The target is a type III secretion system chaperone from Bordetella.

Target sequence: MKFEEFLVALKLDQRLDLADAVKAGACSIEFDNRITINIEYDKVQAVAQVYCIAGRAPTVQRDAFFAMLLQAHMFGTATDGCMFGFAPQNEEIILFKTISLGELDTATAIKQLESVVNQSIRWTAYLPELLDDWEKKIAHAALSMAPTMMNVRN

Starting binder: NRFEIVPASELANYEVESVKYFDVGKYRVGLARLDNGDIAAVVFDRETELLSMVLRLDPNLSDEEAIELIKSLDLDELVEIVRAHQ

Here is the predicted structure of the unmutated complex.
Amino acid sequence: MKFEEFLVALKLDQRLDLADAVKAGACSIEFDNRITINIEYDKVQAVAQVYCIAGRAPTVQRDAFFAMLLQAHMFGTATDGCMFGFAPQNEEIILFKTISLGELDTATAIKQLESVVNQSIRWTAYLPELLDDWEKKIAHAALSMAPTMMNVRN
Amino acid sequence: NRFEIVPASELANYEVESVKYFDVGKYRVGLARLDNGDIAAVVFDRETELLSMVLRLDPNLSDEEAIELIKSLDLDELVEIVRAHQ
């Protein structure tokens, strides 16, 4: 299906200037006053990149946190086929899915968008708790390091 | 003053109830509140992410007061004192 047909099928006329979105090949849609879903169309590959900002990256031991996110989305089972990405400009974690509009019927494409919305709501609620737990555990682990690497009293 | 350099082992057996991270020069500081009521500043080198020192602060400080205190310190000098006593 074409990008315009996809946007029309979402029935978003109140929340979206369709003409501007089709012209730009992109839009942002607010769902349930809680989540913003971004859509970017790639007409060469006939795909829609559908994503939200799920949270911020941690300030400490980022590599290990990203490994945990990679494990969480492996094979799509914990994310309903969505994947994590990192946007370094604002140090943000995105949750996304690539919807193959050129291969899908309308009902299937809409179900894939609904999956992104549902997972975005779930992960924007869950990721702050994971981040908080992660940052606490790193401070605790530092306090538990071997004494010979550490402090002398004043 | 309202801080003390301590070995991490003095605080290792307490749970971290909250932590806030902020940067001071080449350091990243975790301001941790422990379940025994202590406040610890866990000071990391930003580049290596290795622990450079631990400070125990006056437990009556607010987060904002503790952050201001840490930002007022010469952390390079304090870390050098720690390293000199190895």

Every structure and binding effect described here is computed, not measured.

## Trial 1: Y21E + L51M

Binder Tyr21, on a strand, rests against target Val60 and Glu135 and hydrogen-bonds to the Glu135 backbone. Binder loop residue Leu51 meets target Ala142. Does Y21E + L51M strengthen, weaken or preserve binding?

Prediction: It weakens it greatly. The variant cannot be placed on the target with confidence. Trading a ring for a negative charge beside Glu135 is a plausible cause, though Met51 may share the blame.

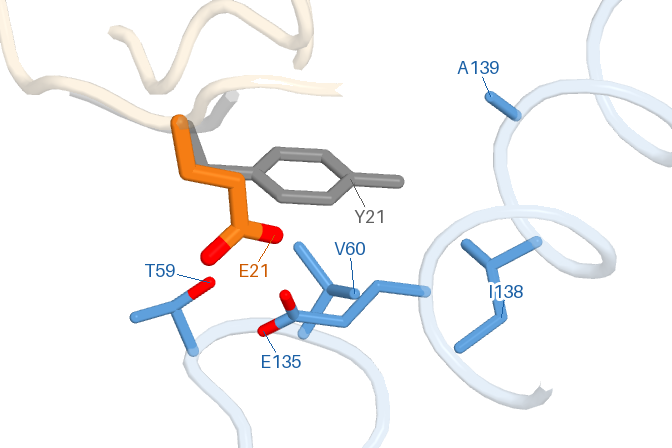
Y21E overlaid on the earlier pose near Val60 and Glu135, with the old side chain gray, the new one orange and target residues blue. Throughout, dashed lines are the polar contacts of just the one model drawn; a bond that most other predictions lack is treated as absent in the text.

## Trial 2: S18K + F44Y

Binder Ser18 grazes target Lys136, and binder Phe44 lies against target Ala142. Is the effect of S18K + F44Y on affinity positive, negative or null?

Prediction: Negative. Both strand positions keep their contacts. Adding positive charge near Lys136 or a hydroxyl near nonpolar Ala142 could be costly.

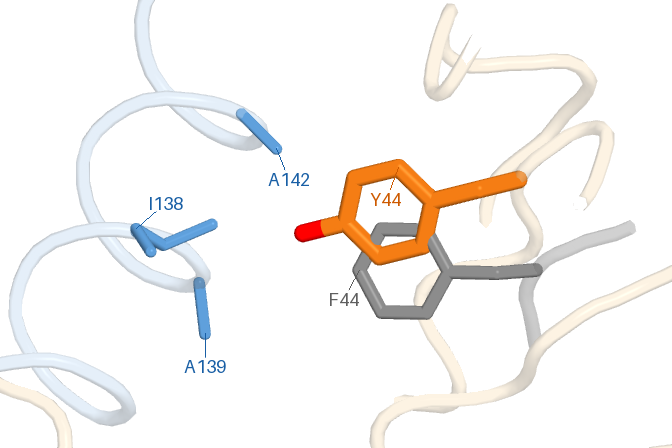
F44Y beside target Ile138, Ala139 and Ala142.

## Trial 3: F3W + F44L

Phe3, on the binder's first strand, brushes target Asn154, while binder Phe44 meets target Ala142. Would F3W + F44L be preferred over the reference, the best design so far?

Prediction: Yes, it binds better and becomes the reference. Trp3 settles against Asn154 with a backbone hydrogen bond. Leu44 only skims target Val60 and Ala142, and binder Glu49 now reaches Val60. The larger ring may secure the target's tail, but either mutation could be responsible.

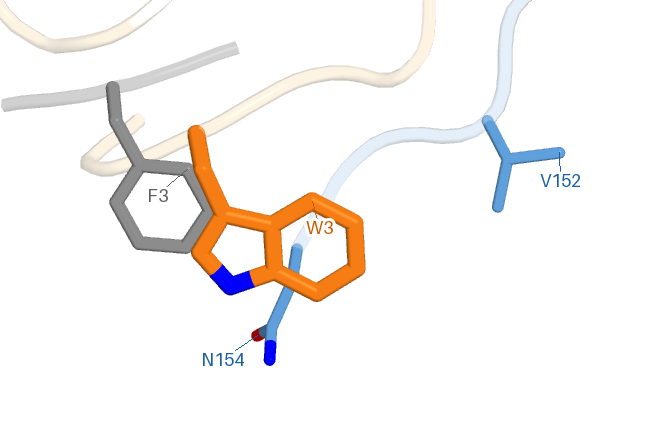
F3W beside target Val152 and Asn154.

## Trial 4: N1S

The binder's terminal Asn1 lightly touches target Arg153 and Asn154. Is N1S likely to strengthen, weaken or preserve binding?

Prediction: It preserves it, and the reference stays. Ser1 has no lasting contact, and binder Trp3 lets go of Asn154, suggesting that these terminal contacts matter little.

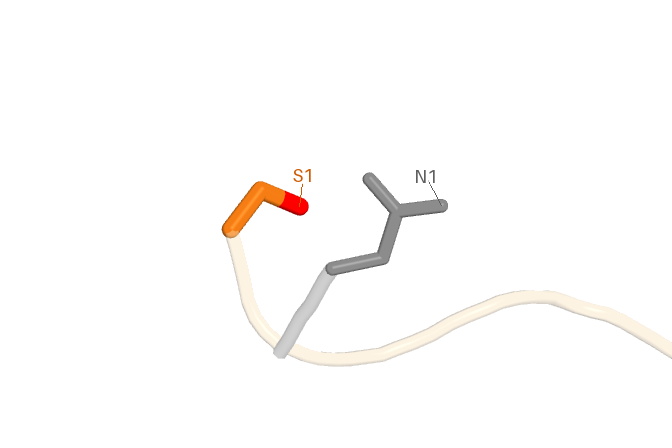
N1S, with the old binder overlaid on the new pose and no target residue close enough to draw.

## Trial 5: L78M

Binder helix residue Leu78 has no consistent target contact. Is the effect of L78M positive, negative or null?

Prediction: Null, so Leu78 stays. Methionine, similarly hydrophobic, does not engage the target either.

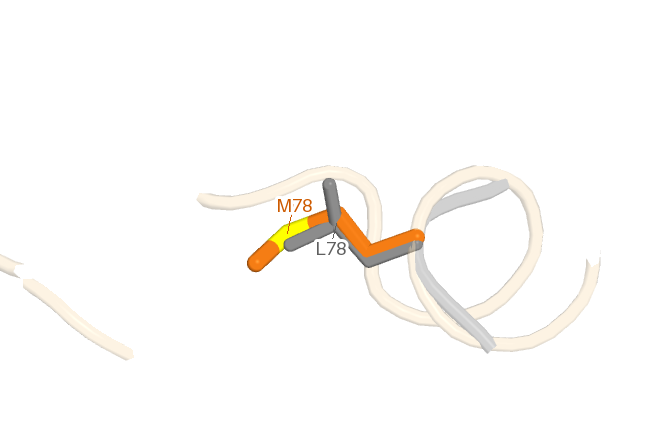
L78M, with no target residue close enough to draw.

## Trial 6: E10K + I81L

On the binder's helices, Glu10 hydrogen-bonds to target Asn151 and Ile81 grazes target Val152. Would E10K + I81L be preferred over the reference?

Prediction: No; neither binds better, and the reference stays. Both positions lose touch with the target, so their contacts appear dispensable in this pose.

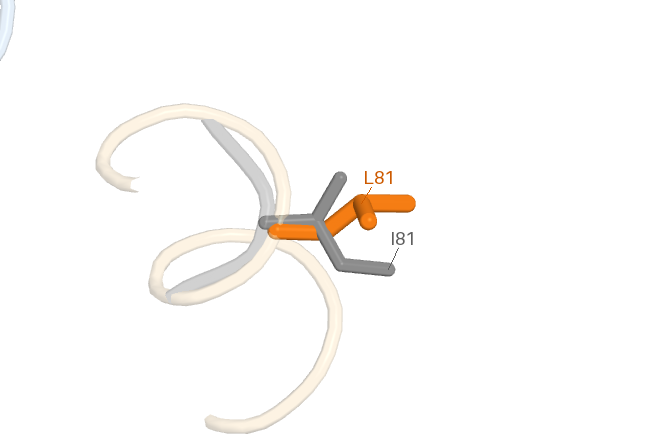
I81L, with the old binder overlaid on the new pose and no target residue close enough to draw.

## Trial 7: Y21W

Binder Tyr21 now touches target Thr59, Val60 and Glu135, hydrogen-bonding to the backbones of Glu135 and Ala139. Does Y21W strengthen, weaken or preserve binding?

Prediction: It strengthens it, making a new reference. Trp21 gives up the Ala139 bond but keeps the Glu135 bond and extends its packing to target Ile138 and Ala139. The broader indole probably fills the space between the target's loop and helix better while still supplying a hydrogen-bond donor.

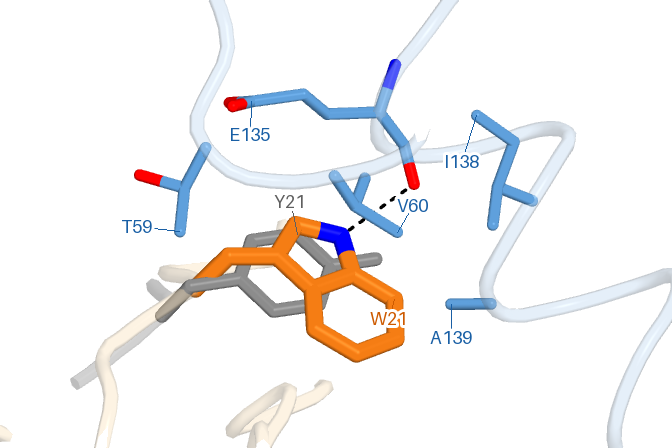
Y21W among target Thr59, Val60, Glu135, Ile138 and Ala139.

## Trial 8: D23H + L51V

Binder strand residue Asp23 brushes target Thr59, and binder Leu51 now rests on target Ala146. Is the effect of D23H + L51V positive, negative or null?

Prediction: Strongly negative. His23 still only brushes Thr59, while Val51 adds target Ala142 and Met145. However, binder Arg28 loses its packing against Thr59, and binder Glu49 its hydrogen bond to target Gln61. A loosened hold on that loop may outweigh the gains.

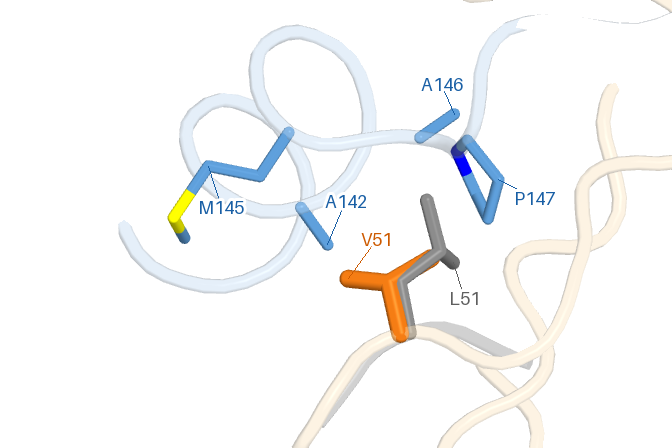
L51V beside target Ala142, Met145, Ala146 and Pro147.

## Trial 9: S52E + Q86F

Binder strand residue Ser52 and terminal Gln86 both skim target Met149. Would S52E + Q86F be preferred over the reference?

Prediction: No, the reference binds better. Glu52 loses contact, Phe86 remains peripheral, and binder Val82 leaves Met149. A charge may be unwelcome near this nonpolar side chain, though Glu52 is not tested alone.

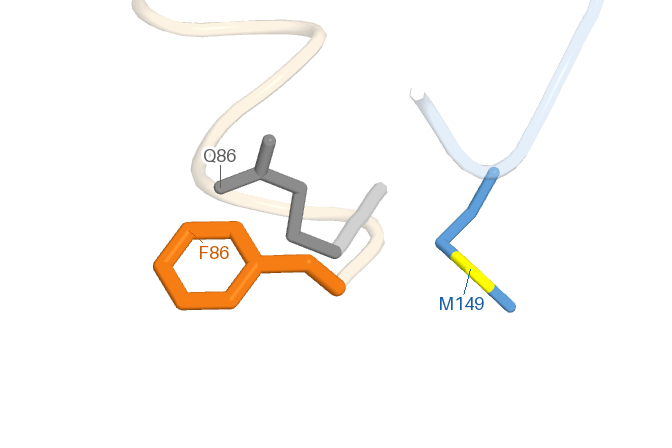
Q86F near target Met149.

## Trial 10: L78M again

In the Trp21 reference, binder Leu78 still makes no stable target contact. Does L78M strengthen, weaken or preserve binding here?

Prediction: It preserves it, and Leu78 stays. Met78 remains off the interface. Binder Val82 again leaves target Met149, so that loss alone probably does not explain trial 9.

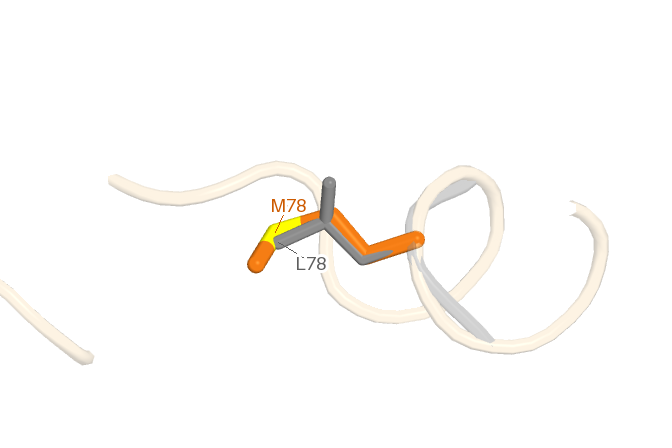
L78M, with the old binder overlaid on the new pose and no target residue close enough to draw.

## Trial 11: V16F

Binder loop residue Val16 sits against Lys136, Ala139 and His140 of the target helix. Is the effect of V16F positive, negative or null?

Prediction: Negative. Phe16 adds target Leu143 and a backbone hydrogen bond to Lys136, but binder Val54 loses Leu143 and binder Arg28 loses its bond to target Thr59. The ring may be too bulky, gaining contacts at its neighbors' expense.

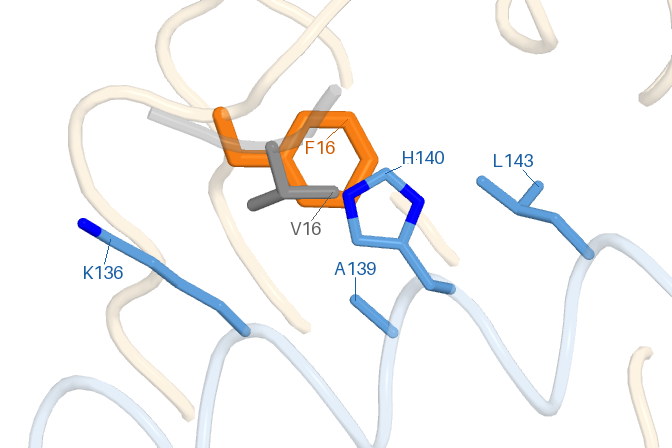
V16F against target Lys136, Ala139, His140 and Leu143.

## Trial 12: W21Y + E49D

Binder Trp21 spans the target's loop and helix. Binder loop residue Glu49 touches target Gln61 and hydrogen-bonds to its backbone. Would W21Y + E49D be preferred over the reference?

Prediction: No, the reference binds better. Tyr21 gives up packing with target Thr59, Ile138 and Ala139, and the shorter Asp49 loses the Gln61 bond. Undoing trial 7 likely accounts for at least part of the decline.

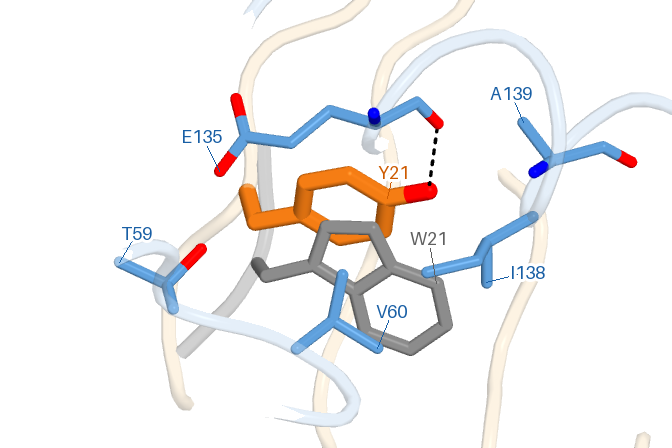
W21Y among target Thr59, Val60, Glu135, Ile138 and Ala139.

## Trial 13: R2Q + L50N

Binder loop residues Arg2 and Leu50 have no persistent target contacts. Does R2Q + L50N strengthen, weaken or preserve binding?

Prediction: It strengthens it, and the variant becomes the reference. The pose shifts. Binder Gln2 and Glu4 form backbone hydrogen bonds with target Arg153 and Asn151, respectively, and binder Trp3 meets target Met150. Asn50 stays off the interface. Removing a positive charge near Arg153 may help the target's tail pair with the binder's first strand, though neither mutation is tested alone.

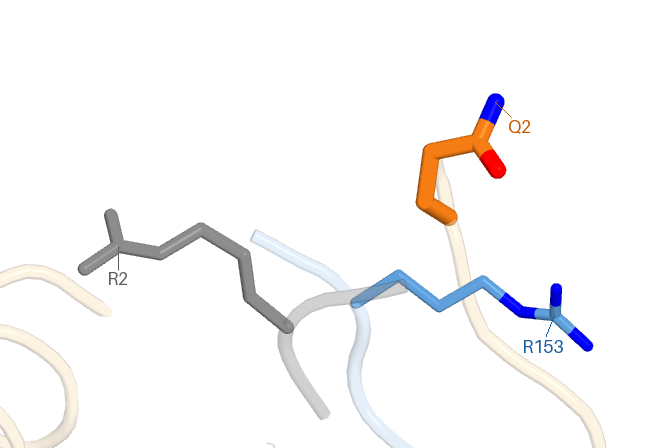
R2Q beside target Arg153, with the old binder overlaid on the new pose.

## Trial 14: E49N

Binder Glu49 lies against target Val60 and Gln61, bonding to the Gln61 backbone. Is the effect of E49N positive, negative or null?

Prediction: Negative. Asn49 only grazes Gln61, and binder Trp21 loses target Thr59. Like aspartate, asparagine is probably too short to hold this loop.

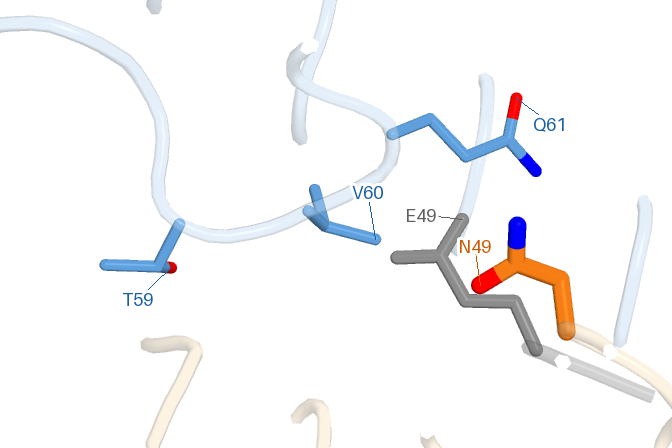
E49N near target Thr59, Val60 and Gln61.

## Trial 15: V82F

Binder helix residue Val82 now contacts target Met150. Would V82F be preferred over the reference?

Prediction: No; neither binds better, so Val82 stays. Phe82 also reaches target Thr148 and Met149, but binder Leu51 loses target Ala142 and Met145. The gains and losses may cancel.

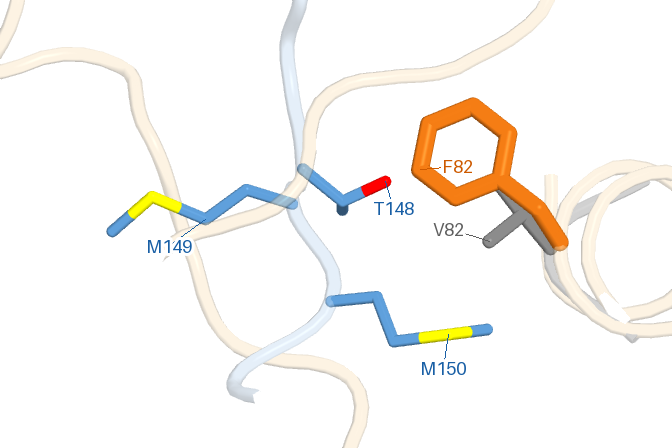
V82F beside target Thr148, Met149 and Met150.

## Trial 16: E49K + L78Q

Binder Glu49 holds target Val60 and Gln61, and since the pose shifted, binder Leu78 touches target Met150. Does E49K + L78Q strengthen, weaken or preserve binding?

Prediction: It weakens it greatly. Lys49 bonds to Gln61 and forms a salt bridge with target Asp63, but Gln78 disengages. The pose moves, and the backbone bonds gained in trial 13 disappear. A polar glutamine may spoil the hydrophobic seat for Met150, although the charge reversal could also contribute.

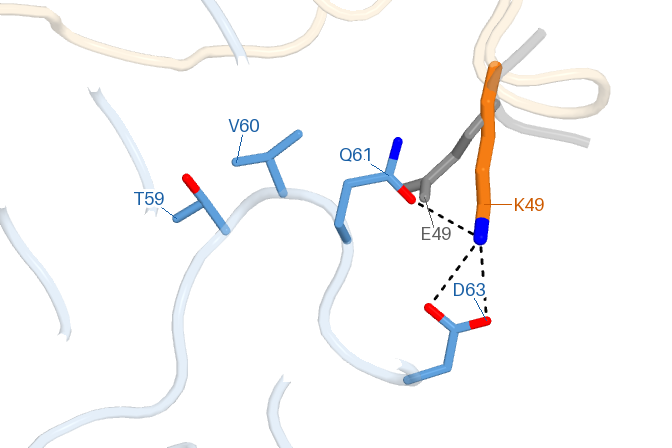
E49K near target Thr59, Val60, Gln61 and Asp63.

## What the predictions favor

The best design comes from trial 13 and carries R2Q + F3W + Y21W + F44L + L50N. It is predicted to bind far better than the starting binder, with a confidently modelled interface.

Final binder: NQWEIVPASELANYEVESVKWFDVGKYRVGLARLDNGDIAAVVLDRETENLSMVLRLDPNLSDEEAIELIKSLDLDELVEIVRAHQ

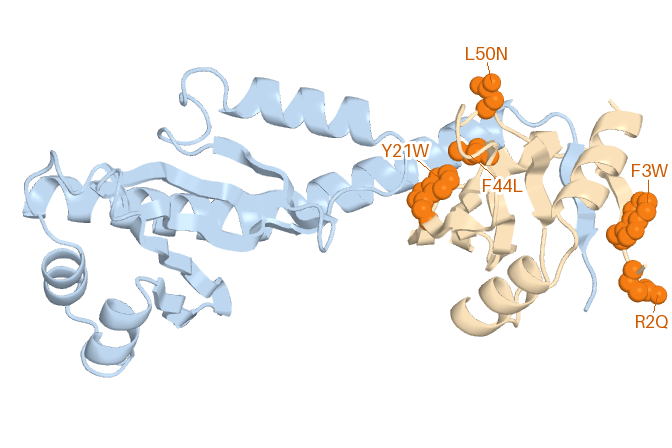
The final complex, with the target pale blue, the binder pale orange and side chains that differ from the start as orange spheres.

Between the target's Thr59–Gln61 loop and the helix bearing Glu135, the predictions favor a large aromatic hydrogen-bond donor at binder position 21, with tryptophan beating tyrosine. Binder Arg28 and Glu49 hold the loop through its backbone, and glutamate's reach seems to matter.

Along that helix, modest hydrophobic side chains appear to fit, including binder Val16, Val19, Val42, Leu51 and Val54. Both variants that replace Leu51 fare far worse in the predictions, though each carries another mutation.

The target's tail, from Met149 to Arg153, forms backbone bonds with binder positions 2, 4, 6, 54 and 56. Neutral Gln2 sits near target Arg153, which makes a salt bridge with binder Glu4. Binder Trp3, Ile5, Leu55, Leu78, Ile81 and Val82 give target Met150 nonpolar surroundings.

The predictions argue against extra bulk at binder position 16 and shorter side chains at 49, and more tentatively against negative charge at 21 or a polar residue at 78. Above all, they favor new contacts that leave the hold on the target's loop and tail intact.